# Exploring a minibinder for a Rikenellaceae protein

The target is the major tropism determinant N-terminal domain-containing protein from Rikenellaceae.

Target sequence: MKGRIQHPMYTAAALAAANPVLFAGEIVYESDTSRHKIGDGVKAWNALPYAGGGILRAISPPNE

Starting minibinder sequence: SSVKDALKKGIEVLEKNLHKLEKEKEKNLKELLKEIKEAIEKGDRHHRVQIRMIISIMEYLIKNADGIDKDKIKAIIDILKSFL

Co-folded model of the target and the binder:
């Protein structure tokens, strides 16, 4: 328990509303979606992609 | 502590001014401020993220709201930045 890394967590709506610019490498989780973003020191939250990957279409595309 | 006092002051000023924003923005930011206050009471140590969120909201107010004391808000931003 001691030494466990704890990342800050807030709801998606709260983070979107505040739209903070995080330091490069800073990680914040959304408490309701369990997804996170990594700050780059430049882009505000809403302009950052989610880390850890979304769903990729690895399945074959529709014919034609 | 002094960082907690600065955060509480920033929250107090925001709570007095959020009504000057669009209704949906006001609603979501009020909920965020409640979450930050609860985290502080529980001893959450992620003050740097809390500071950046409050600064971002204050900068949004300066750009988008009329009838606010911009010099007072800027002074609070400077105090908060001193803890980063």
């Amino acid at each position: 328990m001691k030494g466990r890394i704890q990342h800050p967590m807030y709801t998606a709506a709260a983070l979107a509303a505040a739209n903070p610019v995080l330091f490069a490498g800073e990680i914040v989780y959304e408490s309701d979606t369990s997804r996170h973003k990594i700050g780059d020191g430049v882009k505000a939250w809403n302009a950052l992609p989610y880390a850890g990957g979304g769903i990729l279409r690895a399945i074959s595309p529709p014919n034609e | 502590s002094s960082v907690k006092d600065a955060l509480k002051k920033g929250i107090e000023v925001l709570e007095k001014n959020l009504h000057k924003l669009e209704k949906e923005k006001e609603k979501n930011l009020k909920e965020l401020l409640k979450e930050i206050k609860e985290a502080i009471e529980k001893g959450d140590r992620h003050h740097r993220v809390q500071i950046r969120m409050i600064i971002s909201i204050m900068e949004y107010l300066i750009k988008n709201a009329d009838g606010i004391d911009k010099d007072k808000i800027k002074a609070i931003i400077d105090i908060l930045k001193s803890f980063l």

Every structure and outcome here is computed by a predictive model, and none is measured in a binding experiment.

## 1. Candidate R48P/S56V

Is binding up, down or flat after R48P/S56V?

Prediction: Down, relative to the starting design.

Both substitutions lie in the binder's helix 3. Arg48 grazes target Phe23 and Glu26, while Ser56 rests on target Pro20 and hydrogen-bonds to the backbone of Ala18 and Asn19. The candidate cannot be placed reliably on the target. Proline can disrupt a helix and valine lacks serine's hydroxyl, so either could be responsible. The starting design remains the template, the best design so far, on which the next candidate is built.

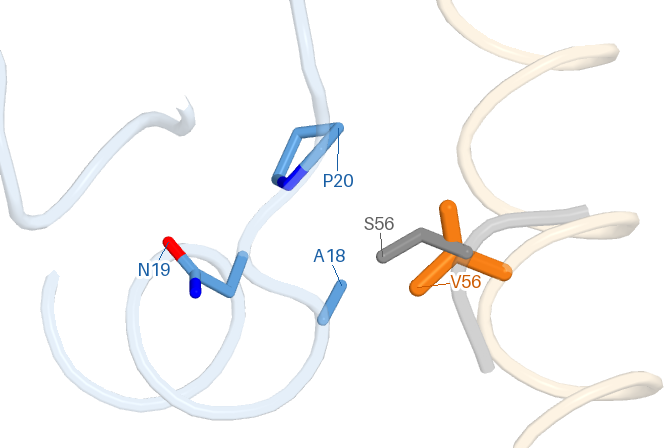
S56V beside target Ala18, Asn19 and Pro20, with the old side chain in gray, the new one in orange and target residues in blue. Here and below, any dashes link polar atoms that lie close in one sampled model; only those that persist from model to model count as bonds in the text.

## 2. Candidate N28S/Q50R

Would leaving N28S/Q50R off the panel mean missing a better binder?

Prediction: No, expected binding declines sharply.

Binder Asn28, in helix 2, only brushes target Ala13 and Ala17, and Gln50, in helix 3, only brushes target Tyr10. Even so, changing both leaves no dependable binding arrangement. A long, charged arginine may fit poorly near Tyr10, but such light contacts do not establish the cause. The template is unchanged.

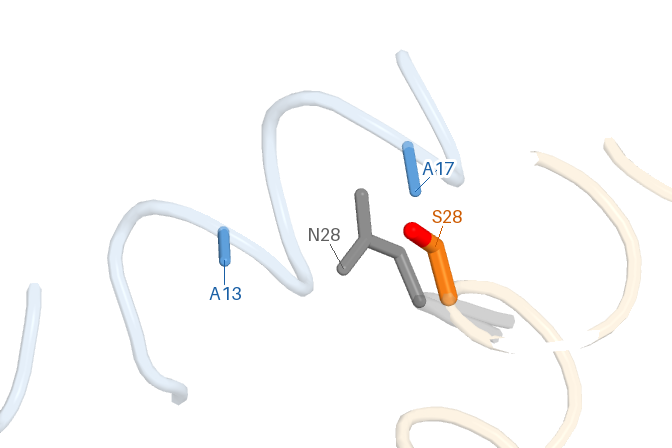
N28S with target Ala13 and Ala17.

## 3. Candidate R52Q/M53I

Is binding lost, preserved or gained with R52Q/M53I?

Prediction: It is gained.

In the binder's helix 3, Arg52 lies against target Phe23. Gln52 keeps that contact, adds target Leu22 and hydrogen-bonds to the Phe23 backbone. Next door, Ile53 retains methionine's contacts with target Tyr10 and Pro20 but gives up Ala18. Binder Ser56 also loses both its hydrogen bonds to the target backbone.

Glutamine's amide suits an exposed stretch of backbone, and isoleucine offers a less flexible hydrophobic surface to the two rings. Either may outweigh the losses, and both enter the template.

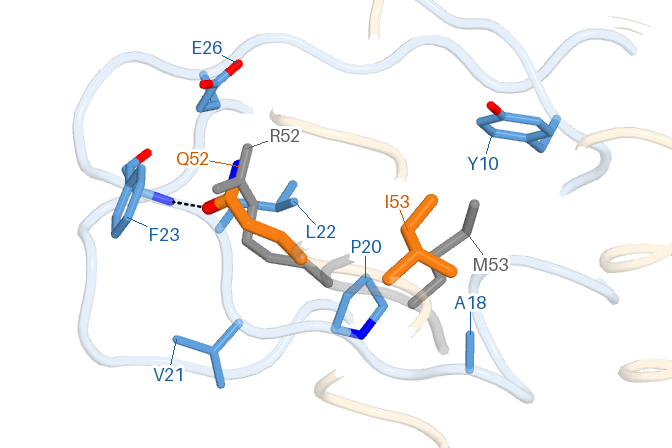
R52Q/M53I among target Tyr10, Pro20, Leu22, Phe23 and their neighbours.

## 4. Candidate Q52F/I53V

What impact does Q52F/I53V have on binding strength?

Prediction: Computed binding strength decreases greatly.

Binder Phe52 still meets target Leu22 and Phe23, but its ring cannot make glutamine's hydrogen bond. Val53, one carbon smaller than isoleucine, keeps target Pro20 and no longer reaches Tyr10. Binder Ser56 regains its bond to the target's Ala18 backbone, apparently too little to compensate. The two losses cannot be weighed separately, and the template keeps Gln52 and Ile53.

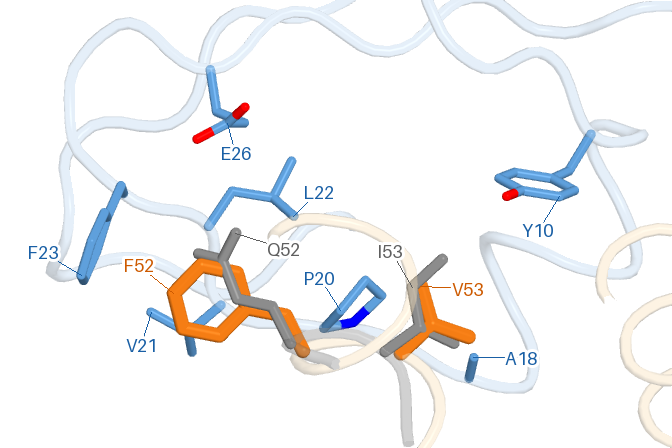
Q52F/I53V among target Tyr10, Pro20, Leu22, Phe23 and their neighbours.

## 5. Candidate I57S

Does I57S improve binding, or is it a liability?

Prediction: It is a liability in the model.

Ile57, in the binder's helix 3, sits against target Ala18, which the smaller, polar serine hardly reaches. Because this substitution comes alone, it suggests that hydrophobic cover for the alanine's methyl group is worth having. Ile57 stays.

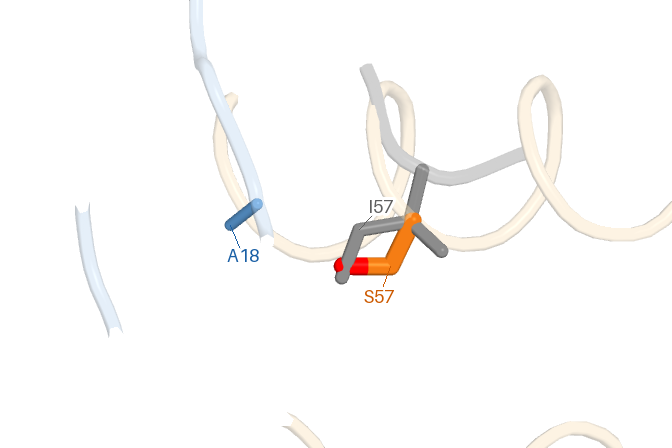
I57S next to target Ala18.

## 6. Candidate I36R/H46Q

Does binding go up, go down or stay flat with I36R/H46Q?

Prediction: Down, by a wide margin.

Binder Ile36, in helix 2, leans on target Tyr10. His46, in a binder loop, lies along target Gln6, His7 and Pro8 and hydrogen-bonds to the Gln6 backbone. With both replaced, the complex is too uncertain to read new contacts from. Arginine puts a charge where a hydrocarbon meets a ring, and glutamine lacks histidine's ring, so either may contribute. Neither is kept.

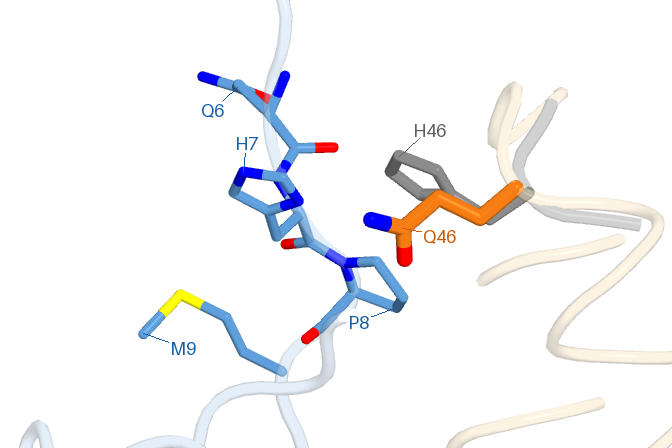
H46Q near target Gln6, His7, Pro8 and Met9, with the candidate laid onto the template's pose.

## 7. Candidate L29Y/I36V

If L29Y/I36V is left out, does a better binder go with it?

Prediction: No, modelled binding is far weaker.

In helix 2 of the template, Leu29 covers target Ala17 and Ala18, and Ile36 meets target Tyr10. The candidate has no convincing placement. Tyrosine's hydroxyl may be unwelcome by the alanines, or valine may be too short for Tyr10, but the pair cannot tell us which. The template stands.

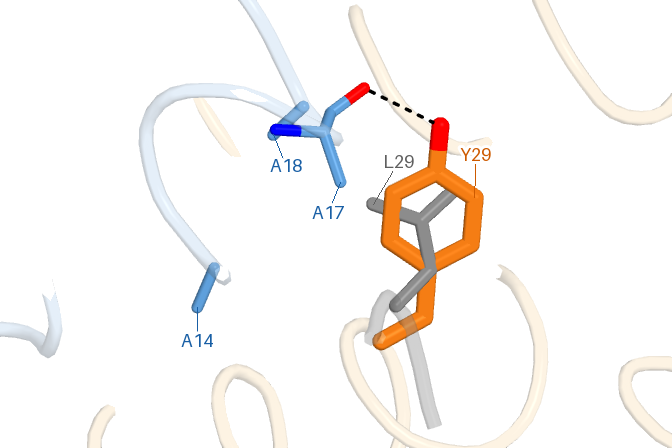
L29Y facing target Ala14, Ala17 and Ala18.

## 8. Candidate L29I

Is any binding lost with L29I?

Prediction: No, it is expected to be roughly preserved.

Binder Ile29 keeps the contact with target Ala17 and drops the one with Ala18. Isoleucine matches leucine in size and hydrophobicity, which may be why the different branching is tolerated. With no clear gain, the template retains Leu29.

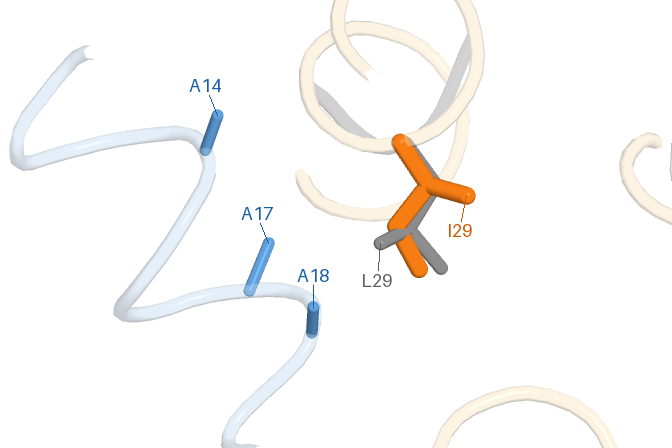
L29I facing target Ala14, Ala17 and Ala18.

## 9. Candidate L29M

How does L29M affect binding strength?

Prediction: Modelled binding strength decreases.

Like isoleucine, binder Met29 touches target Ala17 but not Ala18, so that loss alone cannot explain the decline. Elsewhere, binder Arg48 loses a salt bridge to target Glu26, while binder Ser56 gains a hydrogen bond to the Ala18 backbone. The missing salt bridge or methionine's greater flexibility could account for the cost. Leu29 stays.

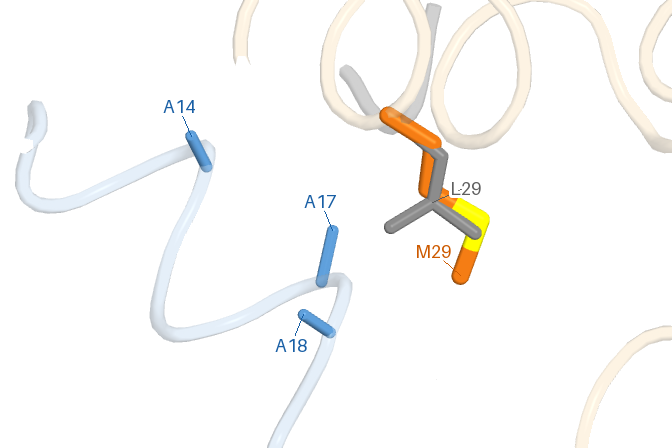
L29M facing target Ala14, Ala17 and Ala18.

## 10. Candidate H46V

Is H46V an improvement or a liability for binding?

Prediction: It is a severe liability.

This time the binder's loop histidine changes alone, and that is enough to leave the binder without a trustworthy position on the target. Valine has neither a ring to lay along target Gln6, His7 and Pro8 nor a side chain able to hydrogen-bond. His46 therefore looks like an anchor, and it remains in the template.

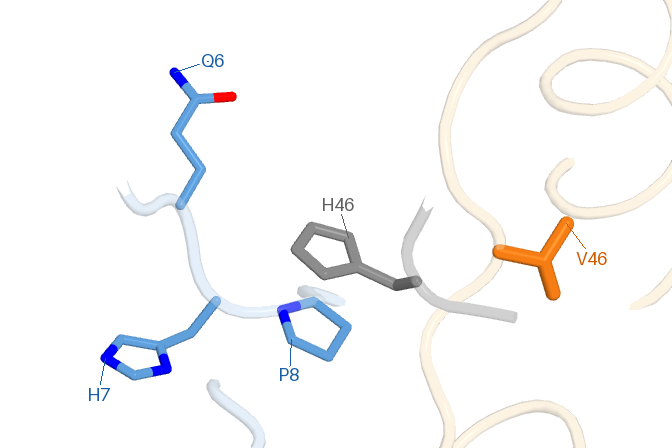
H46V near target Gln6, His7 and Pro8, with the candidate laid onto the template's pose.

## 11. Candidate L84F

Up, down or flat: where does binding go after L84F?

Prediction: Up.

The binder's last residue sits in a loop and touches target Phe23 as either leucine or phenylalanine. An aromatic ring plausibly makes a broader, better-matched partner for the target's ring. Binder Ser56 also recovers its hydrogen bond to the target's Ala18 backbone, although that bond appears in poorer candidates too. Phe84 joins the template.

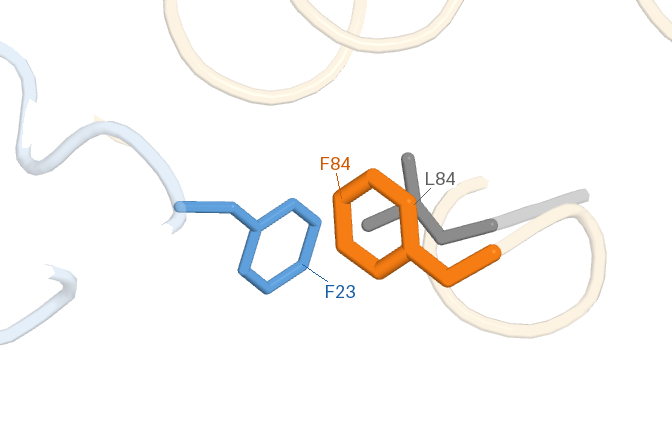
L84F beside target Phe23.

## 12. Candidate E35M/R48Y

Would dropping E35M/R48Y mean overlooking a better binder?

Prediction: No, it is expected to bind about the same.

In binder helix 2, Met35 keeps glutamate's contact with target Tyr10 and adds Thr11. In helix 3, Tyr48 stays against target Phe23 but cannot form arginine's salt bridge with Glu26. The gain and loss may cancel, or both may be small. Neither substitution is carried forward.

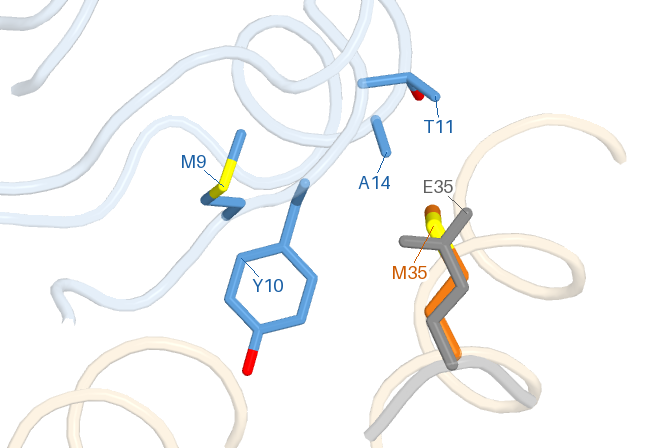
E35M with target Met9, Tyr10, Thr11 and Ala14.

## 13. Candidate L29Q/F84M

Is binding lost, preserved or gained with L29Q/F84M?

Prediction: Much of the computed binding is lost.

The template sets Leu29 against target Ala17 and Ala18, and Phe84 against target Phe23. The candidate yields no reliable complex. Glutamine brings a polar amide to a patch of methyl groups, and methionine removes the pairing of rings. Both are plausible costs, and the template takes neither substitution.

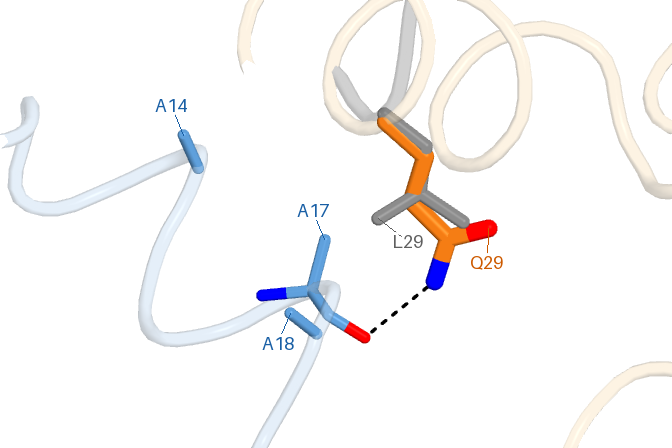
L29Q facing target Ala14, Ala17 and Ala18.

## 14. Candidate D44E/S56A

What does D44E/S56A do to binding strength?

Prediction: Computed binding strength increases.

Binder loop position 44 makes no lasting target contact as aspartate or glutamate. In helix 3, Ala56 still rests on target Pro20 but gives up serine's hydrogen bond to the Ala18 backbone, so the contacts alone do not explain the gain. Alanine favors helices and suits proline's nonpolar ring, which may help, though an indirect effect of Glu44 is also possible. Both enter the template.

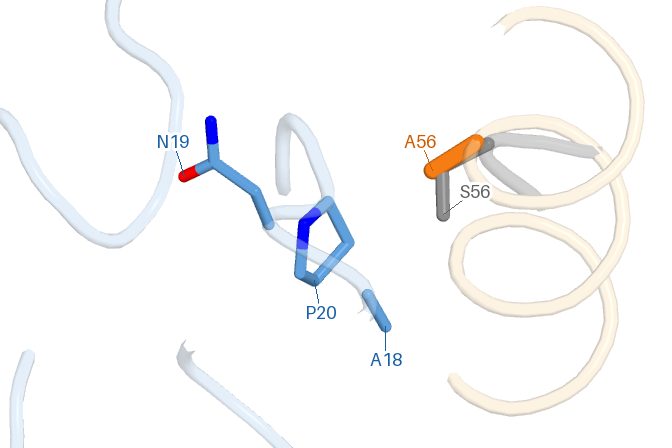
S56A beside target Ala18, Asn19 and Pro20.

## 15. Candidate L29F/E31V

Does L29F/E31V help binding or hinder it?

Prediction: Neither, as it comes out about neutral.

Binder Phe29 covers target Ala17 and Ala18 as leucine does. Val31, also in helix 2, skims target Thr11 and Ala14, whereas Glu31 has no steady partner. Binder Glu35 gains hydrogen bonds to Thr11, and binder Asn28 takes over from Lys25 in packing against Ala17. There seems to be room for a ring at position 29, but the added contacts bring no net benefit. The template is unchanged.

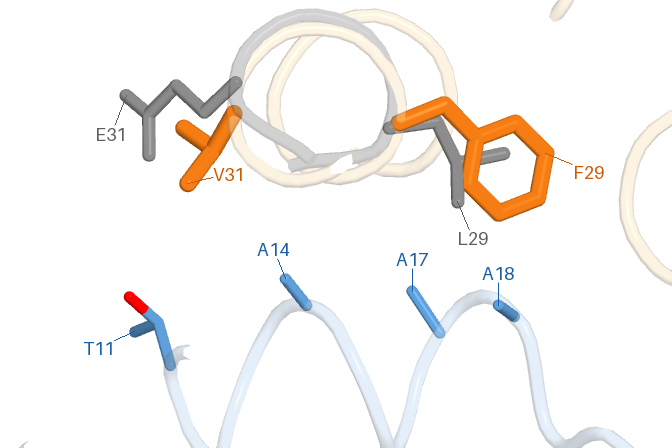
L29F/E31V with target Thr11, Ala14, Ala17 and Ala18.

## 16. Candidate L32W/I57V

After L32W/I57V, is binding up, down or flat?

Prediction: Far down.

Binder Leu32, in helix 2, contacts target Tyr10 and Ala14. Trp32 leaves Tyr10 to lie over Ala13, Ala14 and Ala17, while binder Val57 loses hold of target Ala18.

The whole binder shifts. Its Glu35 gains hydrogen bonds to target Thr11 and Ser31, and its Arg48 gains one to target Val21, but its Lys25 and Asn28 part from Ala17 and Ala13, respectively. Tryptophan's bulk may displace the helix, with the shorter valine adding to the cost. Neither is kept.

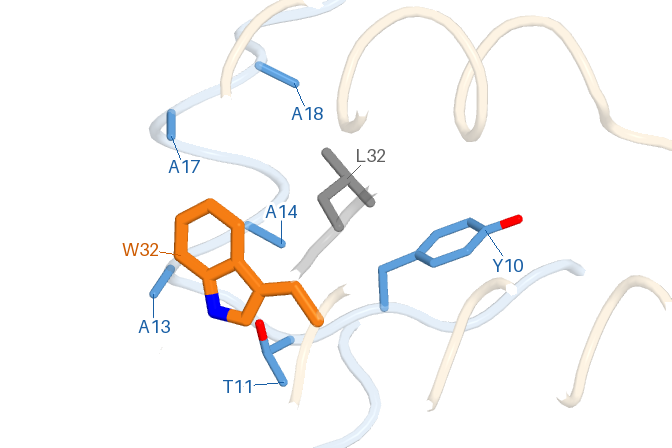
L32W among target Tyr10, Thr11, Ala13, Ala14, Ala17 and Ala18.

## 17. Candidate L32F/Q52D

Would a panel without L32F/Q52D be missing a better binder?

Prediction: No, expected binding falls steeply.

Binder Phe32 keeps target Tyr10 and Ala14 and adds Leu15 and Ala18. Binder Asp52 retains target Leu22 and the bond to the Phe23 backbone, but loses the packing against Phe23 and a hydrogen bond that Gln52 now makes to target Glu26. Binder Phe84 also leaves Phe23, while binder Val49 picks up Glu26.

Aspartate's negative charge may be poorly placed near Glu26, although crowding by Phe32 cannot be excluded. The template stands.

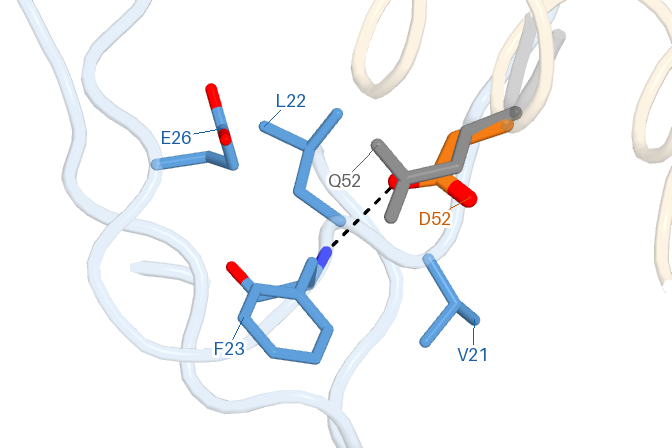
Q52D with target Val21, Leu22, Phe23 and Glu26.

## 18. Candidate V49R

Is any binding lost with V49R?

Prediction: Yes, modelled binding declines greatly.

Binder Val49, in helix 3, nestles against target Pro8 and Val28. Arg49 keeps Val28, reaches Tyr10 and forms a salt bridge with target Glu26, but leaves Pro8. Binder His46 loses its hydrogen bond to target Gln6, and binder Asn28 and Glu35 lose target Ala13 and Tyr10, respectively. The site appears to need a compact hydrophobic residue, and the salt bridge does not repay the disturbance. Val49 stays.

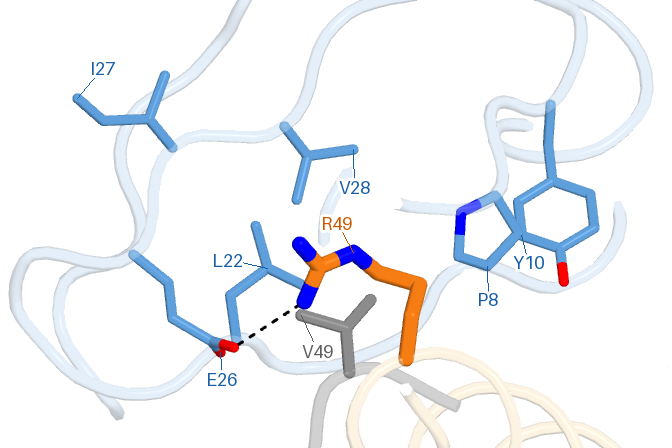
V49R among target Pro8, Tyr10, Leu22, Glu26, Ile27 and Val28.

## The resulting design

The best design overall carries D44E/R52Q/M53I/S56A/L84F. It is predicted to bind far better than the starting design, and its interface is modelled with confidence.

Final sequence: SSVKDALKKGIEVLEKNLHKLEKEKEKNLKELLKEIKEAIEKGERHHRVQIQIIIAIMEYLIKNADGIDKDKIKAIIDILKSFF

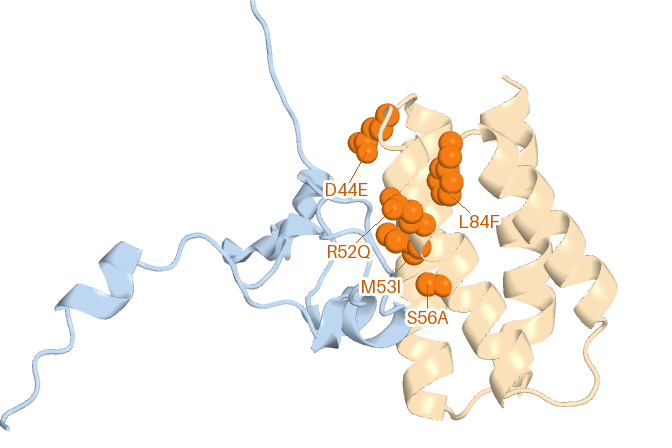
The whole final complex, with the target in pale blue, the binder in pale orange and the side chains that differ from the start as orange spheres.

## What this target wants from a binder

The predictions favor a closely fitted, mostly hydrophobic surface with a few hydrogen bonds to the target's backbone. Binder His46 bonds to target Gln6, with compact Val49 nearby against target Pro8 and Val28. Single substitutions at these two positions give the clearest evidence of anchors. Around target Phe23, the favored partners are an aromatic ring at binder position 84 and a neutral amide at 52, though the latter is only ever changed in pairs.

Target Tyr10, Pro20 and the alanine-rich helix between them are covered by the binder's aliphatic Leu29, Leu32, Ile36, Ile53, Ala56 and Ile57, while binder Lys25 bonds to the backbone of target Ala17. Position 29 has some latitude, accepting isoleucine and, alongside E31V, phenylalanine, but faring worse with methionine.

The predictions argue directly against valine at binder position 46, arginine at 49 and serine at 57. Paired substitutions suggest, less firmly, avoiding large rings at 32, polar groups at 29, aspartate or phenylalanine at 52, arginine at 36 or 50, and proline in helix 3. Overall, they favor preserving the existing fit over adding hydrogen bonds or salt bridges that disturb it.